Mutating a nanobody against sulfur reduction protein DsrE

The target is sulfur reduction protein DsrE from unclassified Elusimicrobiota, possibly a single domain of it: MENKEKIVYVLTNGKNNPEKAIIPFVLANGAMAMDIEVSIILQSEAVLLAKKGYAEDIKHEGFDPLKKLMDTYLSAGNKLYLCGPCVKARKMENDIIDGAVIVGAAKVAQEALSAKAVFTY

The starting nanobody, numbered sequentially like the target, is: QVQLQESGGGLVQAGGSLRLSCAASGSTSSIVRYGWYRQAPGKQRELVAVIVGDRTRYADSVKGRFTISRDNAKNTVYLQMDSLRPEDTAVYYCNAWAVTIHTYMYWGQGTQVTVSS

Modelled complex:
């Protein structure tokens, strides 16, 4: 039986909305604590979260710093999937953190279809 | 805060058995998940077993040979390792996740298991 329950989070915000950048990582960490598979897809402004140095100072009162939450997510072997056109438009192809993977629409569809739930931020 | 201390590692011949223990101390009532991971020399750390409530999950390489269990009264999680093989040789780490309004993850220091031919 290979079916492990999975939740997908699609993020579209970065420093333009710190709360929306942080909350999905809080939720992903909570799901991981329950041994639920998680996958995070970054699109639009959110691709910047995977740019080297960008996420280091993202915080919001009442939440853990994004860097801490992101490090926990990545240390479990999870990947950050980045919208290819979004990365190219921002010319950041060569400035991506370890654990991030640039993908196209087919991979996004595949991830969404494999999930029990998809949340967007 | 949670502290985790592994014990029970050692040298054992192939085909033998060993039971690892992980004692949790501190704010243990918030722990929702325990796991065992292992790391062999030159390899990446890998999941061995997880327990959340009554649900358990195992790496394919150890299914049928290893059993994770917990004793809530002692705040201790165990890994019973049967039919040990040389490829099970590794440092075994206890891992725990605690949930309040925040989520925290903790690692133990590790205990060496060596399986000789």

Every structure and binding outcome here comes from computer prediction, and none has been measured.

How would R57→L + V99→I change the binder's engagement with the target?

Result: It greatly weakens predicted engagement. The binder's R57, in CDR2, forms a salt bridge with target D35 while resting against the like-charged K4, and its V99, in CDR3, only grazes target A33. Leucine cannot form that bridge, but the mutant has no reliable placement to inspect, so neither mutation can be singled out. The starting design remains the current lead.

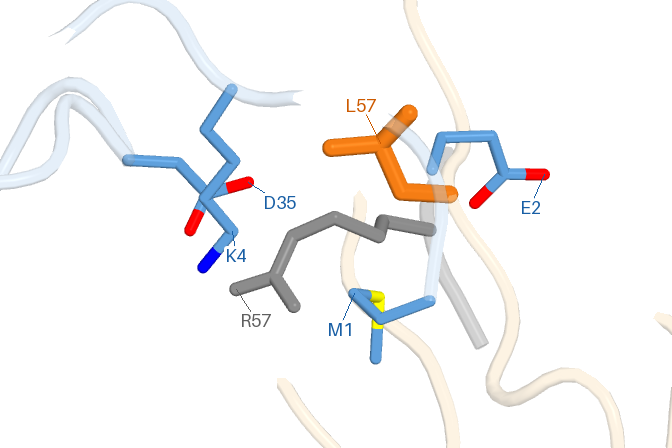
R57→L beside target M1, E2, K4 and D35, with the old side chain gray, the new one orange and target residues blue. Dashes in these pictures mark polar contacts in a single prediction; only those that persist from model to model count as bonds in the text.

Does the R57→L + Y104→F mutant hold on to the target more tightly?

Result: Seemingly not; its predicted grip loosens sharply, again with no trustworthy bound arrangement. Binder Y104, in CDR3, only brushes target K68 and loses just a hydroxyl. Suspicion therefore falls on the shared R57→L, perhaps because a greasy side chain suits the charged patch around target K4 and D35 poorly.

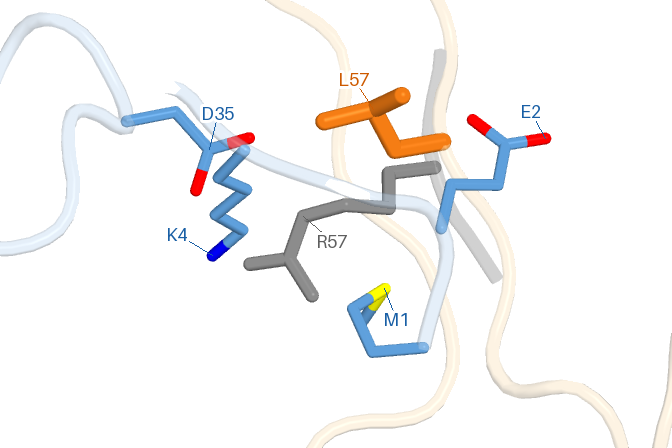
R57→L with target M1, E2, K4 and D35.

Is V32→T + V52→A something I'd regret ordering?

Result: No, it improves predicted binding and becomes the current lead. In CDR1, binder V32 lay against target A33 and M34. Threonine is similar in size and keeps the M34 contact, while its hydroxyl allows a hydrogen bond to the A33 backbone. In CDR2, alanine at 52 gives up valine's contact with target M34 and only skims D35.

Binder R55 loses its hydrogen bond to the target backbone, but W97 gains contact with target A76 and M105 with target T72. The new hydrogen bond is a plausible source of the gain, though the two mutations cannot be separated.

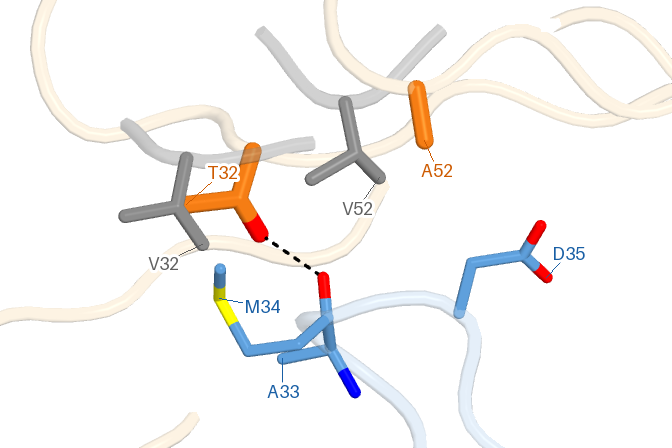
V32→T + V52→A with target A33, M34 and D35.

Can T32→Q + R57→K out-bind the current lead?

Result: No, it is predicted to fall short. Glutamine at binder position 32 loses both the hydrogen bond to target A33 and the contact with M34, suggesting that it is too long for this spot. Lysine at 57 keeps the salt bridge with target D35 but no longer lies against K4. Either change could contribute.

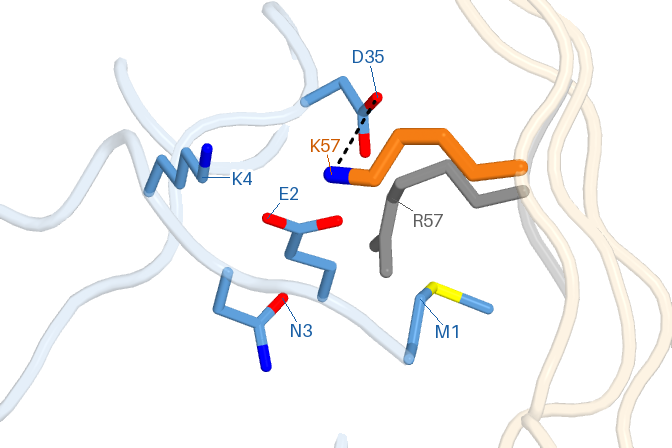
R57→K with target M1, E2, N3, K4 and D35.

Is A52→L + H102→Y affinity-enhancing, affinity-reducing or neutral?

Result: Neutral, by prediction, so the current lead stands. Leucine at binder position 52 reaches target M34 and D35, where alanine made little contact. In CDR3, H102 sat loosely near target G62 and D64, and tyrosine hydrogen-bonds to the G62 backbone. Binder M105 meanwhile loses target S75 and A76, which may offset these additions.

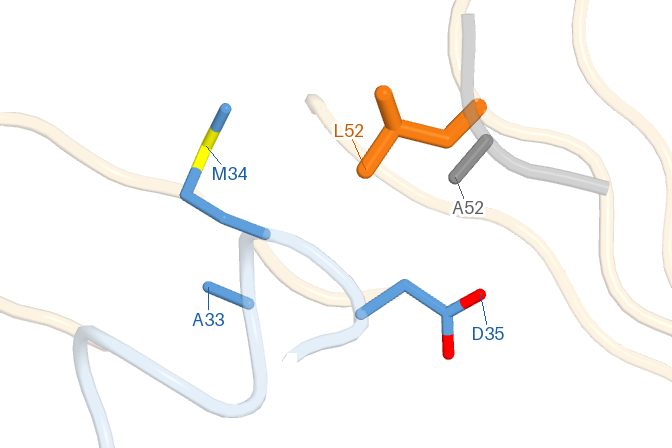
A52→L with target A33, M34 and D35.

Would you tell me whether R55→W + W97→K binds more tightly or more loosely than the current lead?

Result: Far more loosely, the prediction says, and no dependable complex emerges. Binder W97, in CDR3, spreads its rings across target N29, M32, A33, T72 and A76, all in helices. A thin, charged lysine is unlikely to replace that broad cover. Binder R55, in CDR2, merely sits near the like-charged target K4, so losing W97 is the likelier cause, although a bulky tryptophan at 55 may also interfere.

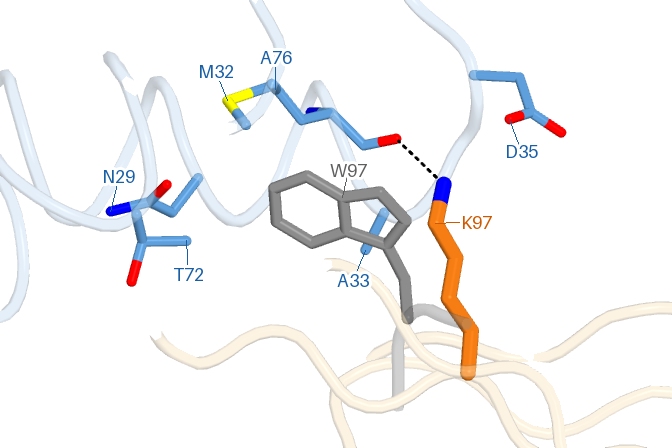
W97→K with target N29, M32, A33, D35, T72 and A76.

What does H102→Y + T103→V do to engagement with the target?

Result: It leaves predicted engagement about unchanged. Valine at binder position 103, in CDR3, rests on target N29 and G30 just as threonine does, so the hydroxyl seems dispensable here. Tyrosine at 102 only grazes target G62 this time, so its earlier hydrogen bond is not a dependable feature.

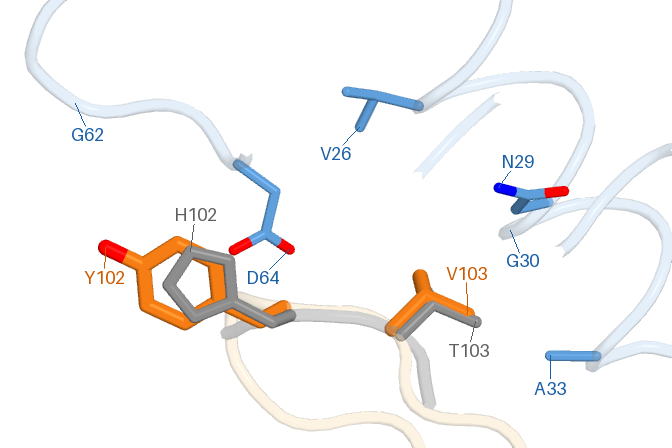
H102→Y + T103→V with target V26, N29, G30, A33, G62 and D64.

Does T56→K + R57→L grip the target more tightly?

Result: Seemingly not; its modelled grip loosens. In the binder's CDR2, lysine at 56 is as marginal to target E2 as threonine was, despite their opposite charges. Leucine at 57 lies against target E2 and K4, offering neither a polar partner, and the salt bridge with D35 is gone. Binder W97 and M105 also lose target A76. Leucine at 57 again accompanies a decline, though never on its own.

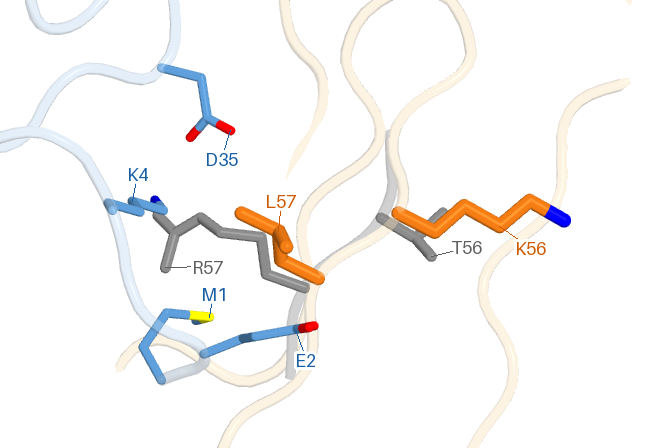
T56→K + R57→L with target M1, E2, K4 and D35.

Would I regret ordering H102→S + T103→V?

Result: Probably; predicted binding gets worse. Serine at binder position 102 gains a hydrogen bond to target D64, and valine at 103 keeps N29 and G30, but binder M105 loses target T72. Since T103→V was tolerated alongside tyrosine, serine or this particular pairing is suspect. The contacts at the mutated positions do not explain the drop.

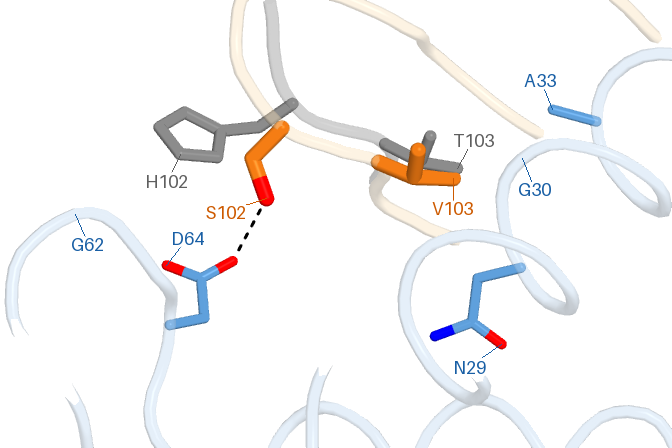
H102→S + T103→V with target N29, G30, A33, G62 and D64.

Can T103→V + Y104→H out-bind the current lead?

Result: No, the prediction is roughly a tie. Binder V103 again covers target N29 and G30, and histidine at 104 stays as peripheral to target K68 as tyrosine was. Neighbouring H102 settles against target D64 without evident benefit.

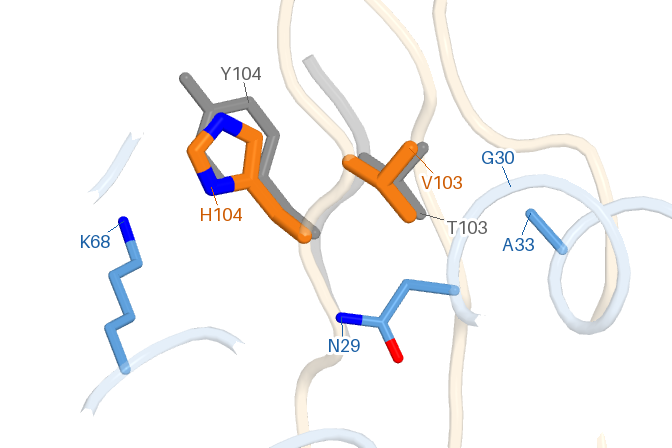
T103→V + Y104→H with target N29, G30, A33 and K68.

How would you classify T56→A + H102→N: affinity-enhancing, affinity-reducing or neutral?

Result: Neutral, as computed. Alanine at binder position 56 gives up a faint contact with target E2, and asparagine at 102 only brushes target D64, much as histidine did. Apparently there is little to lose in either swap.

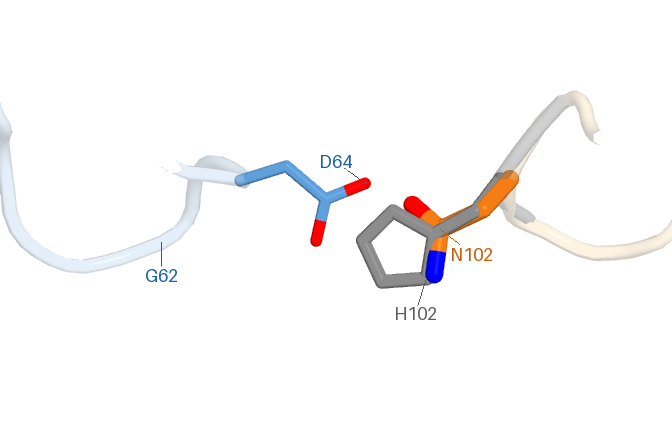
H102→N with target G62 and D64.

Does V50→Y + M105→Y bind more tightly or more loosely than the current lead?

Result: Much more loosely, by prediction, with no convincing placement on the target. Binder V50, in CDR2, sits just at the edge of target D35, while the flexible M105, in CDR3, fits along the helix bearing target T72, S75 and A76. A rigid aromatic ring could crowd either site, and this mutant cannot say which.

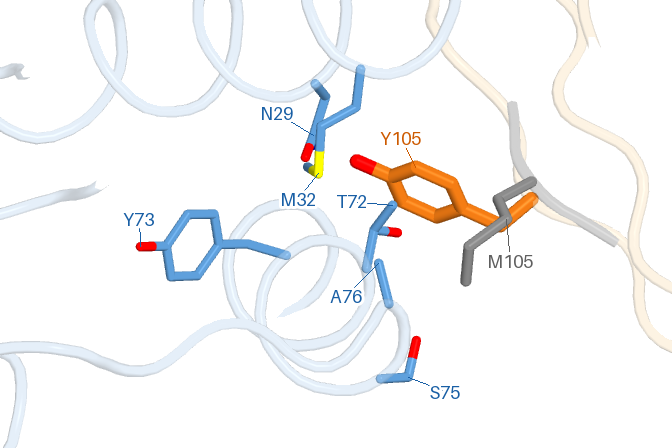
M105→Y, laid onto the current lead's pose, with target N29, M32, T72, Y73, S75 and A76.

How would Y58→T + T103→I alter engagement?

Result: Predicted engagement stays much the same. Threonine at binder position 58, in CDR2, drops tyrosine's slight contact with target M1 and E2. Isoleucine at 103 keeps target N29 and G30 and extends to V26. The larger side chain fits, but the pair brings no net gain.

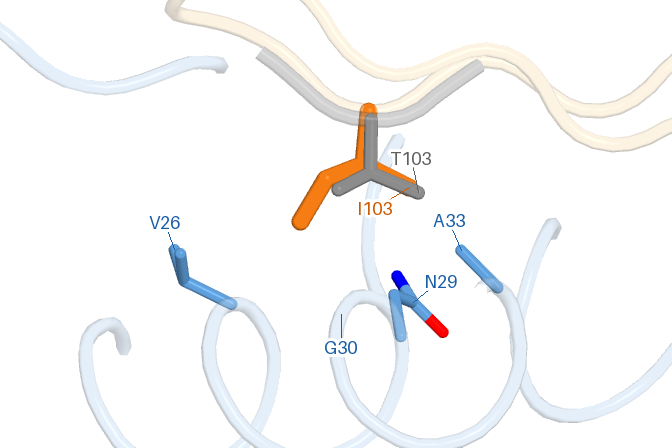
T103→I with target V26, N29, G30 and A33.

Does A52→L + Y104→T hold on more tightly?

Result: Seemingly not; its computed grip stays similar. Leucine at binder position 52 again reaches target M34, while threonine at 104 lets go of a marginal contact with target K68. With two ties for leucine, filling the space beside M34 appears to earn little.

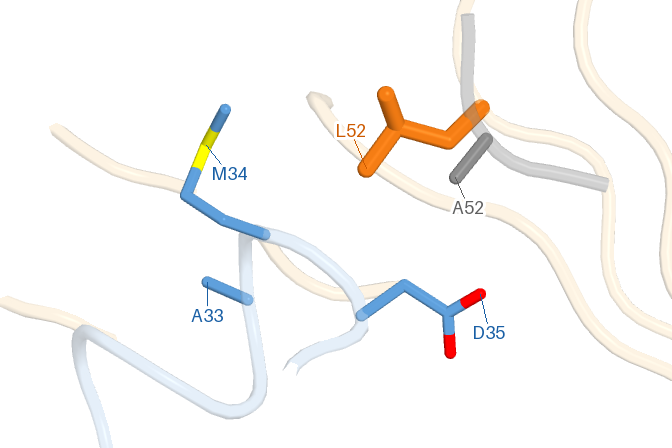
A52→L with target A33, M34 and D35.

Is V50→K + R57→S an order I'd regret?

Result: No, predicted binding improves, and both mutations enter the current lead. Lysine at binder position 50 forms salt bridges with target D35 and E37, where valine hardly made contact. Serine at 57 gives up arginine's bridge to D35 and only skims target M1 and E2, but it also removes a positive charge from beside K4. Moving the charge may thus preserve attraction while easing repulsion.

The binder's framework joins in too: Y37 hydrogen-bonds to the backbone of target A76 and W107 meets S75, as W97 and M105 release A76.

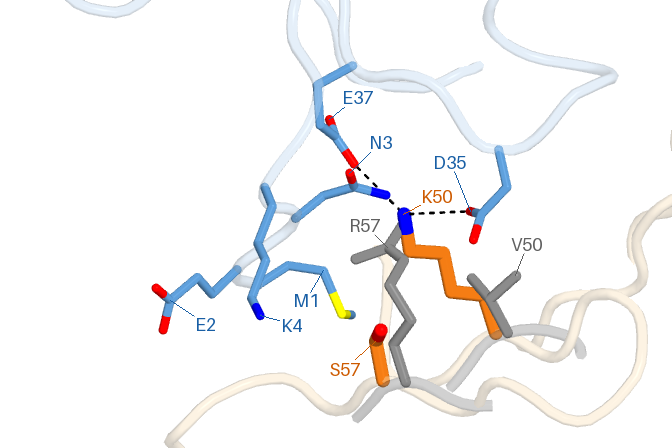
V50→K + R57→S with target M1, E2, N3, K4, D35 and E37.

Can K50→V + H102→K out-bind the current lead?

Result: Yes, it is predicted to, and it takes over as the current lead. Restoring valine at binder position 50 removes the bridges to target D35 and E37. Lysine at 102 forms a salt bridge with target D64, where histidine by now had no lasting contact. Its reach and positive charge plausibly provide what tyrosine, serine and asparagine did not. Binder R33 also gains target M32, and K63 gains target E2.

Neither mutation is isolated, but the lysine at 50 is evidently dispensable here. Serine at 57 stays without it, so that position need not bridge to D35 either.

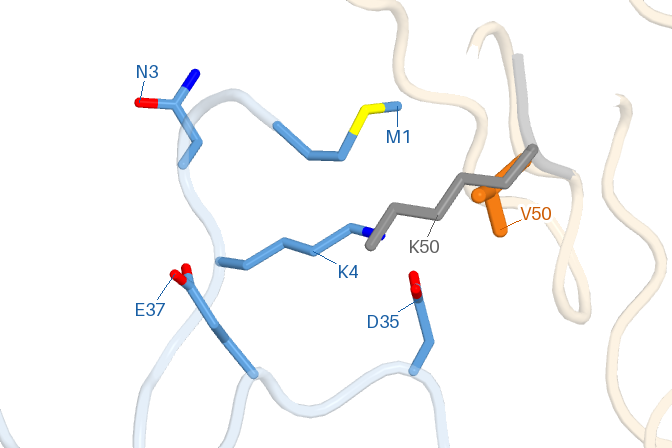
K50→V with target M1, N3, K4, D35 and E37.

Is T32→V + V99→G affinity-enhancing, affinity-reducing or neutral?

Result: Strongly affinity-reducing, by prediction, so the current lead is kept. Valine at binder position 32 still touches target A33 but cannot hydrogen-bond to its backbone. Glycine at 99 loses a slight contact with the same residue and may make CDR3 floppier. Binder Y37 also loses its hydrogen bond to target A76. The result fits a role for the threonine hydroxyl, though glycine may share the blame.

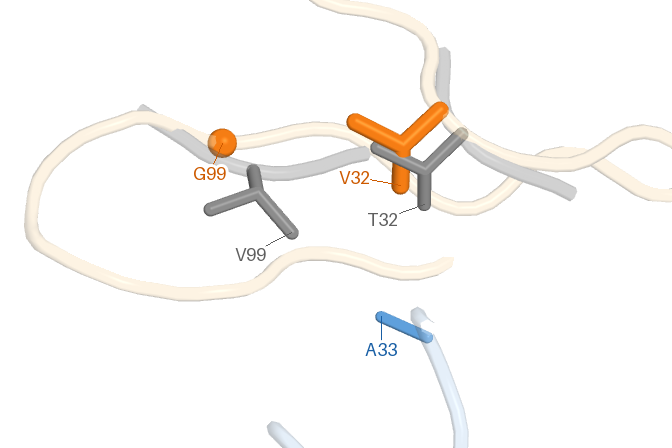
T32→V + V99→G with target A33.

The best design overall carries V32→T + V52→A + R57→S + H102→K. It has a confidently modelled interface and is predicted to bind far better than the start: QVQLQESGGGLVQAGGSLRLSCAASGSTSSITRYGWYRQAPGKQRELVAVIAGDRTSYADSVKGRFTISRDNAKNTVYLQMDSLRPEDTAVYYCNAWAVTIKTYMYWGQGTQVTVSS

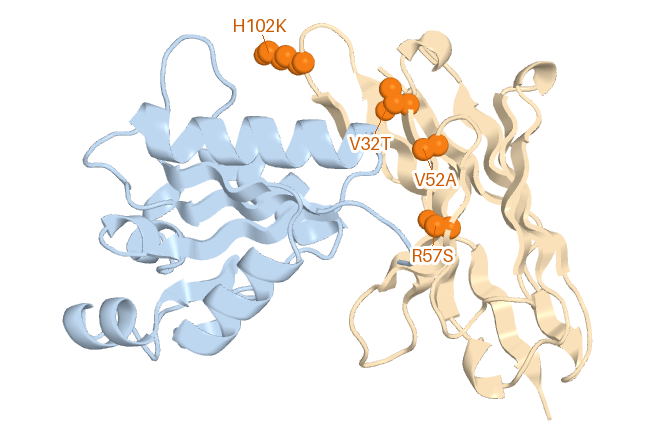
The whole final complex, with the target pale blue, the binder pale orange and side chains that differ from the start as orange spheres.

What, then, does this target want? The predictions favor a broad aromatic side chain, binder W97, over target N29, M32, A33 and T72, flanked by a flexible M105 at T72 and threonine, valine or isoleucine at 103 against N29 and G30. They favor hydrogen bonds to the target backbone, from binder T32 to A33, R33 to M32 and framework Y37 to A76. They also favor positive partners for the target's acidic loop residues: binder R33 and R55 at D35, K102 at D64 and framework K63 at E2. Beside target K4, a small polar serine at 57 serves well, while binder positions 52, 56, 58 and 104 tolerate some variety.

The predictions argue against leucine at binder position 57, replacing T32 or W97, glycine at 99, serine at 102, and tyrosines at 50 and 105 together. Each of these warnings comes from paired mutations, so the individual blame remains an inference.